User: The target is a DUF1934 domain-containing protein: MPDMMKAVIQLRSHHEGEEVVQDMLAEVFAKGSVLYVRYEEPEAGPKGGSTRTTIKITPELVKIIRHGEVESEQSYQLDTTLPGFYRSPYTTFNLSTYTHEMKMDIQGGLGRVSWSYDLYVYDDLSGRFAISLYIQEEPKS

The starting nanobody is: QLQLVESGGGLVQAGGSMRLSCAASRNSGFVQMGWHRQAPGKQRELVAKILKSTPDYADSVKGRFTISRDNTKNTVYLQMNSLKVEDTAVYYCAALSKATFYWYWGQGTQVTVSS

The two are predicted to dock like this:
């Protein structure tokens, strides 16, 4: 498919001086001005089931959609509070995000998207996070 | 490298009490922490969970077990009172990361309740 490419991605999540780094192989494809990054999650869900993540990137919005044993949506837009949810076999809750900063440096489906946000769980502030997504073409050799 | 480390398991007589602890190896935040157990020949089951400060329990342990959380240490506890032989299982700590929304699991600690 000419609009889909294999990529190596890195997600970095920073919270209170700690950083979680995830490296994954992903599929990247564009539809108009929208970029999709899709991968199988490296961690199994609470009952051992699989989950696929799709990250939808537009000029002003990042949406993270999880489908499988975990069902979840989280959305991010600068200076905006957006609703979301998390659902799994043992846990269901509503969440929301308020995004303080967002920077997109993407050309040809490659580059970097980063943002910082406050996370609310049932209207209670749970923390502040910064996320960077790096997208690189999969090496041929 | 986030790891959950359980402690406090062992052998106890029926009617006795035991306290389990679980601590994260890194200073990470969690939406939910909890305890699951797996008895021989059975599937793993939820025992207790705490989302923010709100606990919830399996029917089989209500009134006997208490889950609590130390907000300053990323540590969760399970106080088990009035233990029964049926409570014999490997107990696993579980936590849902605020950063990734992935589940992390401990290696488990054996609780054996003798009659």
């Amino acid at each position: 498919m000419p609009d889909m490419m294999k990529a190596v991605i890195q997600l970095r999540s920073h919270h209170e001086g700690e950083e979680v780094v995830q490296d994954m192989l992903a599929e990247v494809f564009a539809k108009g001005s929208v970029l999709y990054v899709r991968y199988e999650e490296p961690e199994a869900g609470p009952k051992g089931g699989s989950t696929r993540t799709t990250i939808k990137i537009t000029p002003e919005l990042v949406k993270i959609i999880r489908h499988g044993e975990v069902e979840s949506e989280q959305s991010y837009q600068l200076d905006t509070t957006l609703p979301g949810f998390y659902r799994s076999p043992y846990t269901t809750f509503n969440l929301s995000t308020y995004t303080h900063e967002m920077k997109m440096d993407i050309q040809g489906g490659l580059g970097r998207v980063s943002w910082s946000y406050d996370l609310y769980v049932y209207d209670d502030l749970s923390g502040r996070f910064a996320i960077s997504l790096y997208i690189q073409e999969e090496p041929k050799s | 490298q986030l790891q959950l480390v359980e402690s406090g398991g062992g052998l106890v007589q029926a009617g006795g009490s035991m306290r389990l602890s679980c601590a994260a190896s890194r200073n990470s935040g969690f939406v939910q922490m909890g305890w699951h157990r797996q008895a021989p020949g059975k599937q793993r089951e939820l025992v207790a969970k705490i989302l923010k400060s709100t606990p919830d329990y399996a029917d089989s342990v209500k009134g006997r077990f208490t889950i609590s959380r130390d907000n300053t240490k990323n540590t969760v506890y399970l106080q088990m009172n009035s233990l029964k032989v049926e409570d014999t299982a490997v107990y696993y700590c579980a936590a849902l990361s605020k950063a990734t929304f992935y589940w992390y699991w401990g290696q488990g600690t054996q609780v054996t309740v003798s009659s």

Model: All structures and binding outcomes here are predicted, not measured.

User: Numbering each chain sequentially, does the binder's A99Q+F101S variant bind more tightly or more loosely than the start? In CDR3, A99 touches target F129, while F101 lies against target Q74, Y86, L95 and L119.

Model: Far more loosely, by prediction. Q99 adds hydrogen bonds to the backbone of target S13 and E18, but S101 keeps only its backbone hydrogen bond to target R66. Emptying a largely hydrophobic pocket is the likely cost, though neither mutation is isolated.

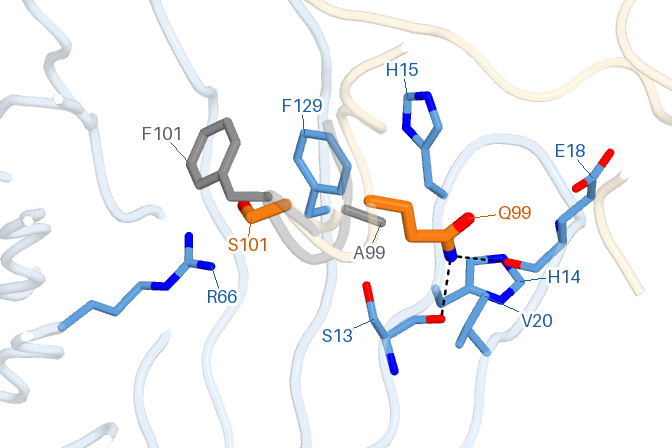
A99Q+F101S near target S13, E18, R66 and F129, with old side chains gray, new ones orange and target residues blue. Here and below, any dashes link polar atoms that lie close in one sampled model; the text goes by what most predictions agree on, which may be fewer bonds.

User: Does A99I alone, enlarging that alanine on target F129, help or hurt?

Model: Neither, in the prediction. I99 also reaches target S13, H15 and V20, so there seems to be room here but little reward for filling it.

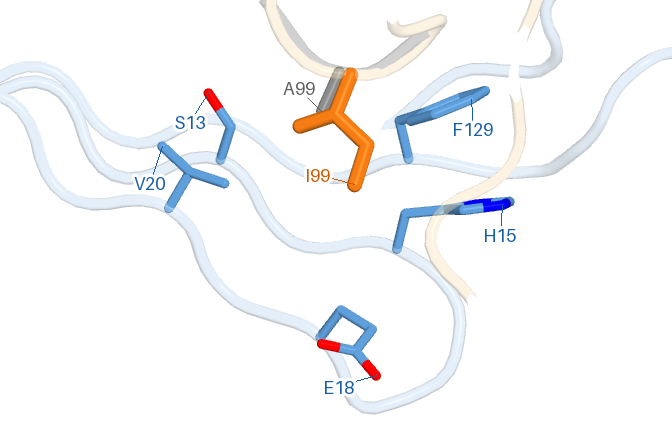
A99I with target S13, H15, V20 and F129.

User: V31 in CDR1 rests on target F93. Should V31W bind worse than the running best?

Model: No, it is expected to bind about the same. W31 extends to target L119, V121 and S126, but losses elsewhere, including binder R26's salt bridge to target E18, may cancel the benefit.

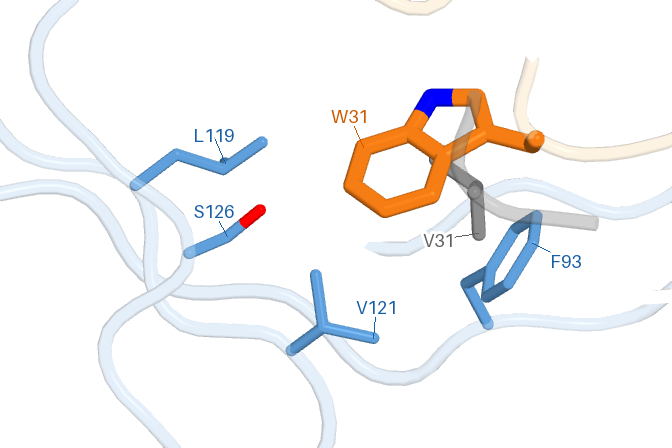
V31W with target F93, L119, V121 and S126.

User: I'm thinking about L96W, where the CDR3 leucine meets target Y86 and F93. Worth it?

Model: Probably not; binding is predicted to fall sharply. W96 keeps both partners and hydrogen-bonds to Y86, while binder Q32 stops packing against target T91. The bulky ring may disturb its neighbors.

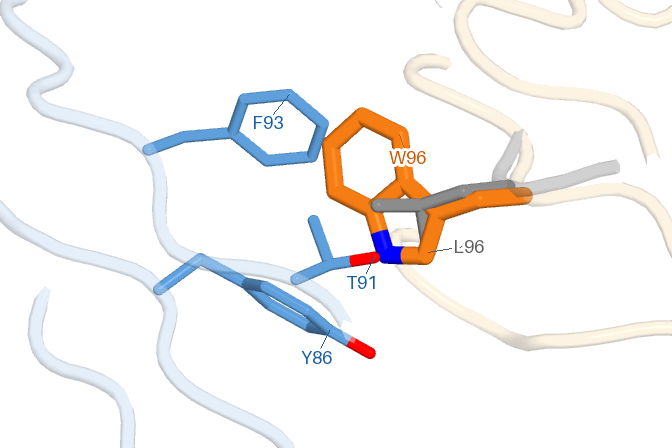
L96W with target Y86, T91 and F93.

User: Q32 in CDR1 both hydrogen-bonds to and packs against target T91. What does Q32H do to binding?

Model: Predicted binding becomes weaker. H32 still touches T91 but loses the hydrogen bond, apparently without enough new packing to compensate.

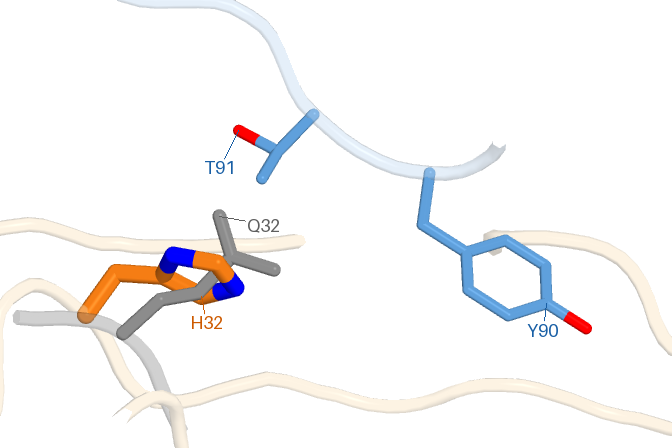
Q32H with target Y90 and T91.

User: Does Q32N, shortening that same glutamine on target T91, bind more tightly or more loosely?

Model: Much more loosely, as modelled. N32 retains the hydrogen bond but not the packing, and binder L51, T100 and Y102 each lose a contact. An amide alone seems insufficient; reach probably matters too.

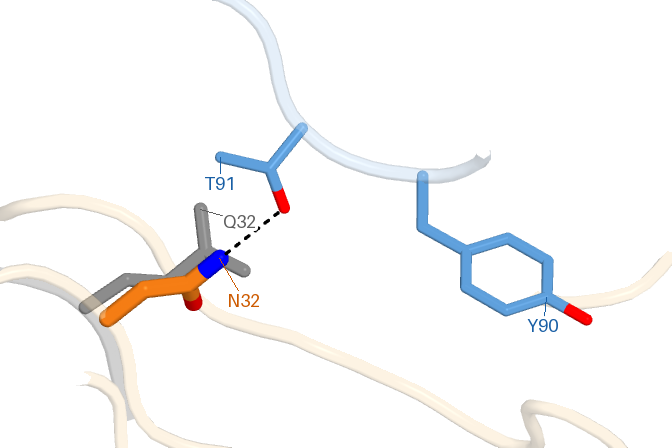
Q32N with target Y90 and T91.

User: Y102 in CDR3 lies against target Q22, E41, P42, E43 and R66. Does Y102R help or hurt?

Model: It helps predicted binding and becomes the running best. R102 stays against Q22 and forms a salt bridge with E43. This polar, glutamate-bearing patch may prefer a more polar side chain than tyrosine, though that need not mean a charged one.

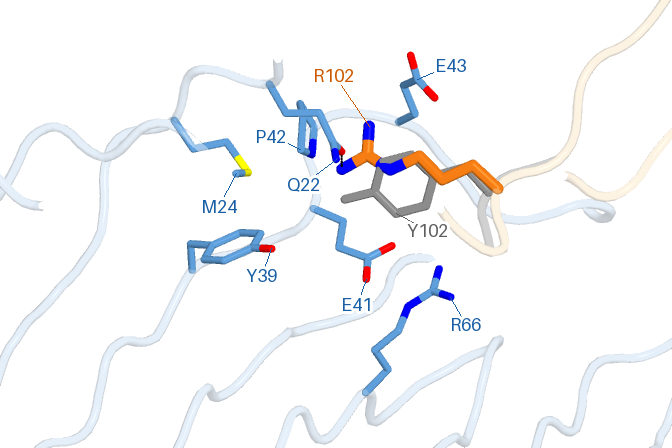
Y102R with target Q22, E41, E43 and R66.

User: With Y102R in place, W103 in CDR3 touches target P46, Y90 and T91 and hydrogen-bonds to Y86. Should W103I bind worse?

Model: No, the prediction is about level. I103 keeps only P46, which suggests that the tryptophan's other contacts are dispensable.

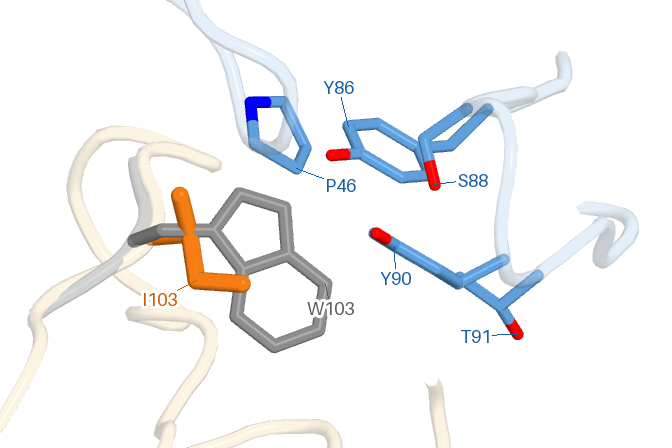
W103I with target P46, Y86, Y90 and T91.

User: S28 in CDR1 has no stable contact with the target. Is S28D worth making?

Model: Probably not; weaker binding is predicted. D28 only grazes target H15, V20 and F129, and binder R26 loses its salt bridge to target E18. A new negative charge near that glutamate may unsettle the loop.

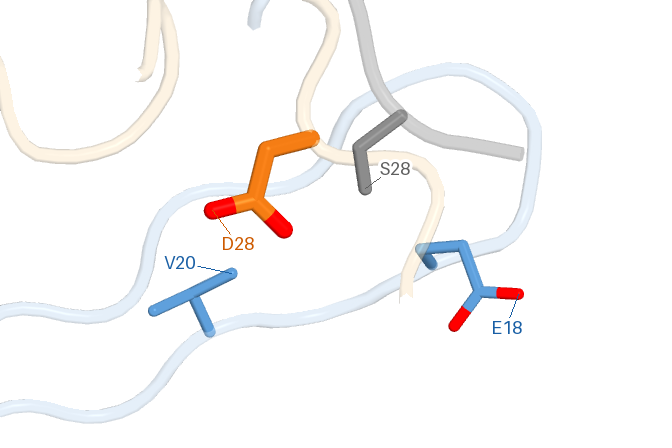
S28D with target E18 and V20.

User: What is the consequence of V31I+F101M? Both old residues touch target F93, and F101 also meets target Q74, Y86, L95 and L119.

Model: Computed binding is essentially unchanged. I31 stays on F93, while M101 keeps F93, L119 and the backbone bond to target R66. Methionine plausibly fills enough of the hydrophobic pocket, although the pairing hides individual effects.

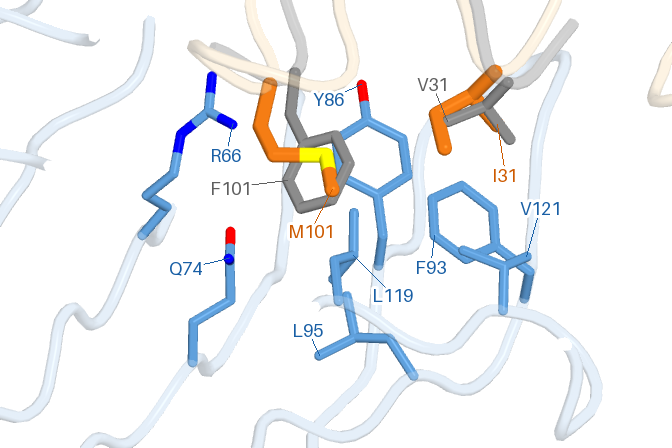
V31I+F101M with target R66, Y86, F93 and L119.

User: Does L96V, trimming the leucine on target Y86 and F93, tighten or loosen binding?

Model: Neither; it is predicted to bind about as well. V96 only brushes F93, but binder Q32 now touches that ring, perhaps compensating. This position seems to tolerate shrinking better than enlargement.

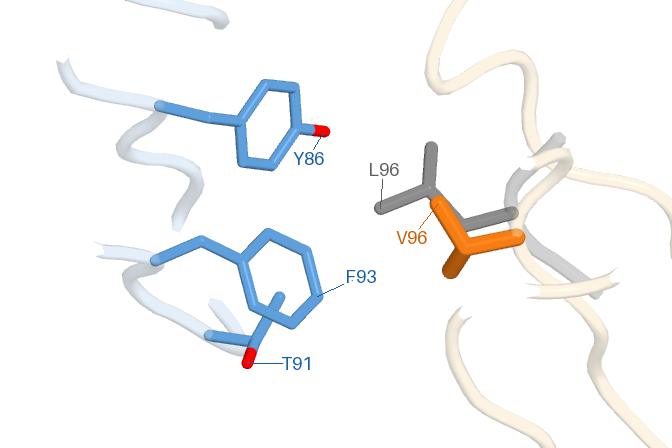
L96V with target Y86, T91 and F93.

User: Does K98G+F101M help or hurt? K98 in CDR3 touches target S126 and F129 and hydrogen-bonds to the S126 backbone; F101 occupies the pocket by target Y86 and F93.

Model: It helps, by prediction, and both mutations join Y102R in the running best. G98 makes little contact, and M101 rests on Y86 and F93. Binder N27 gains a hydrogen bond to target E16, and the binder's A99 backbone gains one to target S13, although salt bridges to target D124 and E43 disappear. Glycine may let the loop settle differently, but it is not tested alone.

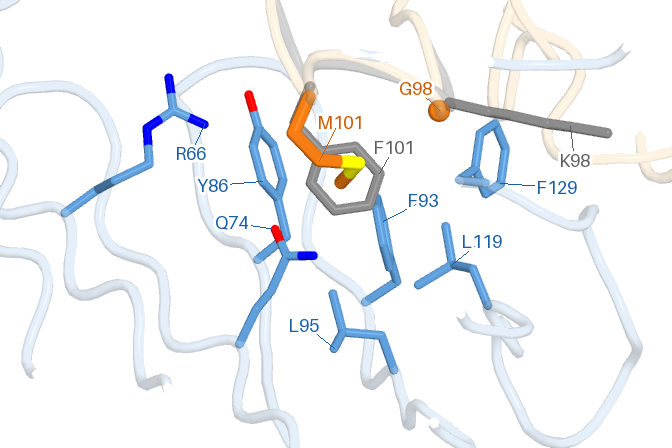
K98G+F101M with target Y86, F93, L119 and F129.

User: Should Q32Y, replacing the glutamine bonded to target T91, bind worse than this running best?

Model: No, similar binding is expected. Y32 gives up the hydrogen bond but lies against both target Y90 and T91, so the large ring may repay the loss. Q32 stays.

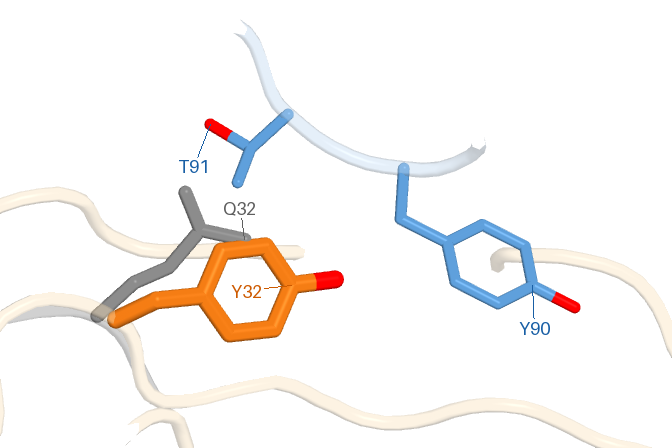
Q32Y with target Y90 and T91.

User: How about Q32H+G98V? Q32 holds target T91, and G98 only skims target Y117, L119 and F129. Worth it?

Model: Probably not; a large drop in binding is predicted. V98 presses against L119 and F129, and binder A99 loses its backbone bond to target S13. H32 touches target Y90 and T91 without a hydrogen bond. Valine may displace the loop, but Q32H is already unfavorable alone, so the blame cannot be divided.

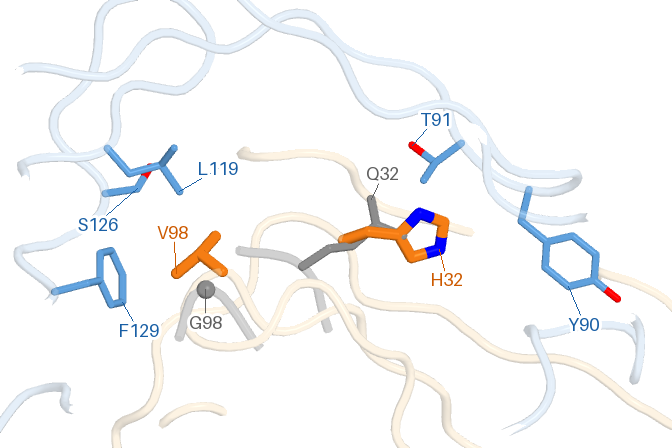
Q32H+G98V with target Y90, T91, L119 and F129.

User: K52 in CDR2 now hydrogen-bonds to the backbone of target L125 and touches S126. What effect does K52M have?

Model: Modelled binding becomes stronger, and the mutation is carried forward. M52 lies against target V121, D124 and S126, and binder V31 also reaches V121. An uncharged, hydrophobic chain probably suits the surface around that valine better than lysine does.

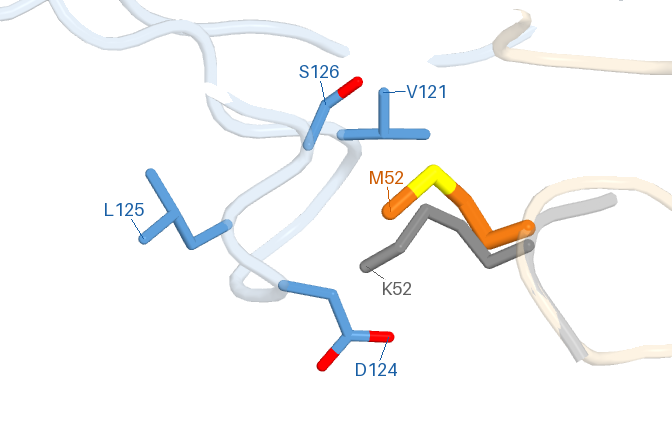
K52M with target V121, D124, L125 and S126.

User: Binder R102 now hydrogen-bonds to target Q22 and pairs with E41, close to the target's positive R66. Does R102H bind more tightly or more loosely?

Model: Neither, according to the prediction. H102 keeps the Q22 bond and still touches E41. Losing the salt bridge may be balanced by relief of repulsion from R66.

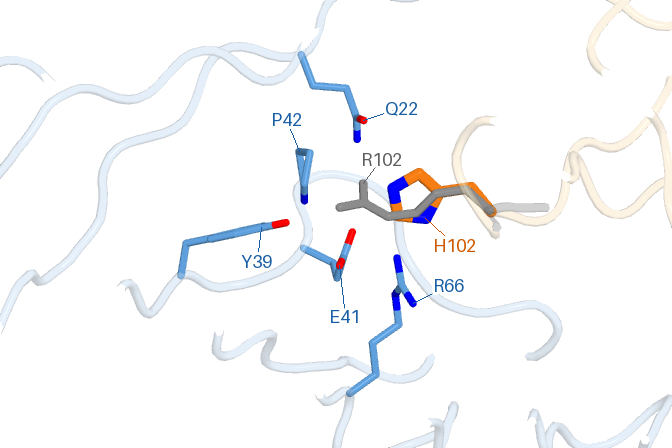
R102H with target Q22, E41 and R66.

User: Which design ranks best overall?

Model: The variant carrying K52M+K98G+F101M+Y102R, which has a confidently modelled interface and is predicted to bind far better than the start: QLQLVESGGGLVQAGGSMRLSCAASRNSGFVQMGWHRQAPGKQRELVAKILMSTPDYADSVKGRFTISRDNTKNTVYLQMNSLKVEDTAVYYCAALSGATMRWYWGQGTQVTVSS

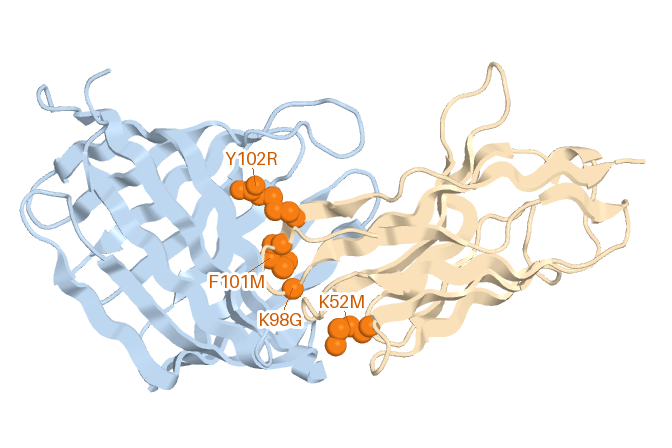
The final complex, with the target pale blue, the binder pale orange and side chains that differ from the start as orange spheres.

User: What does this target want from a binder?

Model: The predictions favor hydrophobic cover over target Y86, F93 and V121, supplied by binder V31, L51, M52, L96 and M101. Position 101 accepts phenylalanine or methionine, the latter doing best alongside glycine at 98. At binder 32, they favor glutamine or tyrosine against target T91, and at 102, arginine or histidine facing target Q22 and E41.

They disfavor tryptophan at binder 96, aspartate at 28, and asparagine or histidine at 32. Serine at 101 and valine at 98 are also suspect, though each appears only with another mutation. Extra bulk at 31 or 99 adds contacts without a predicted gain.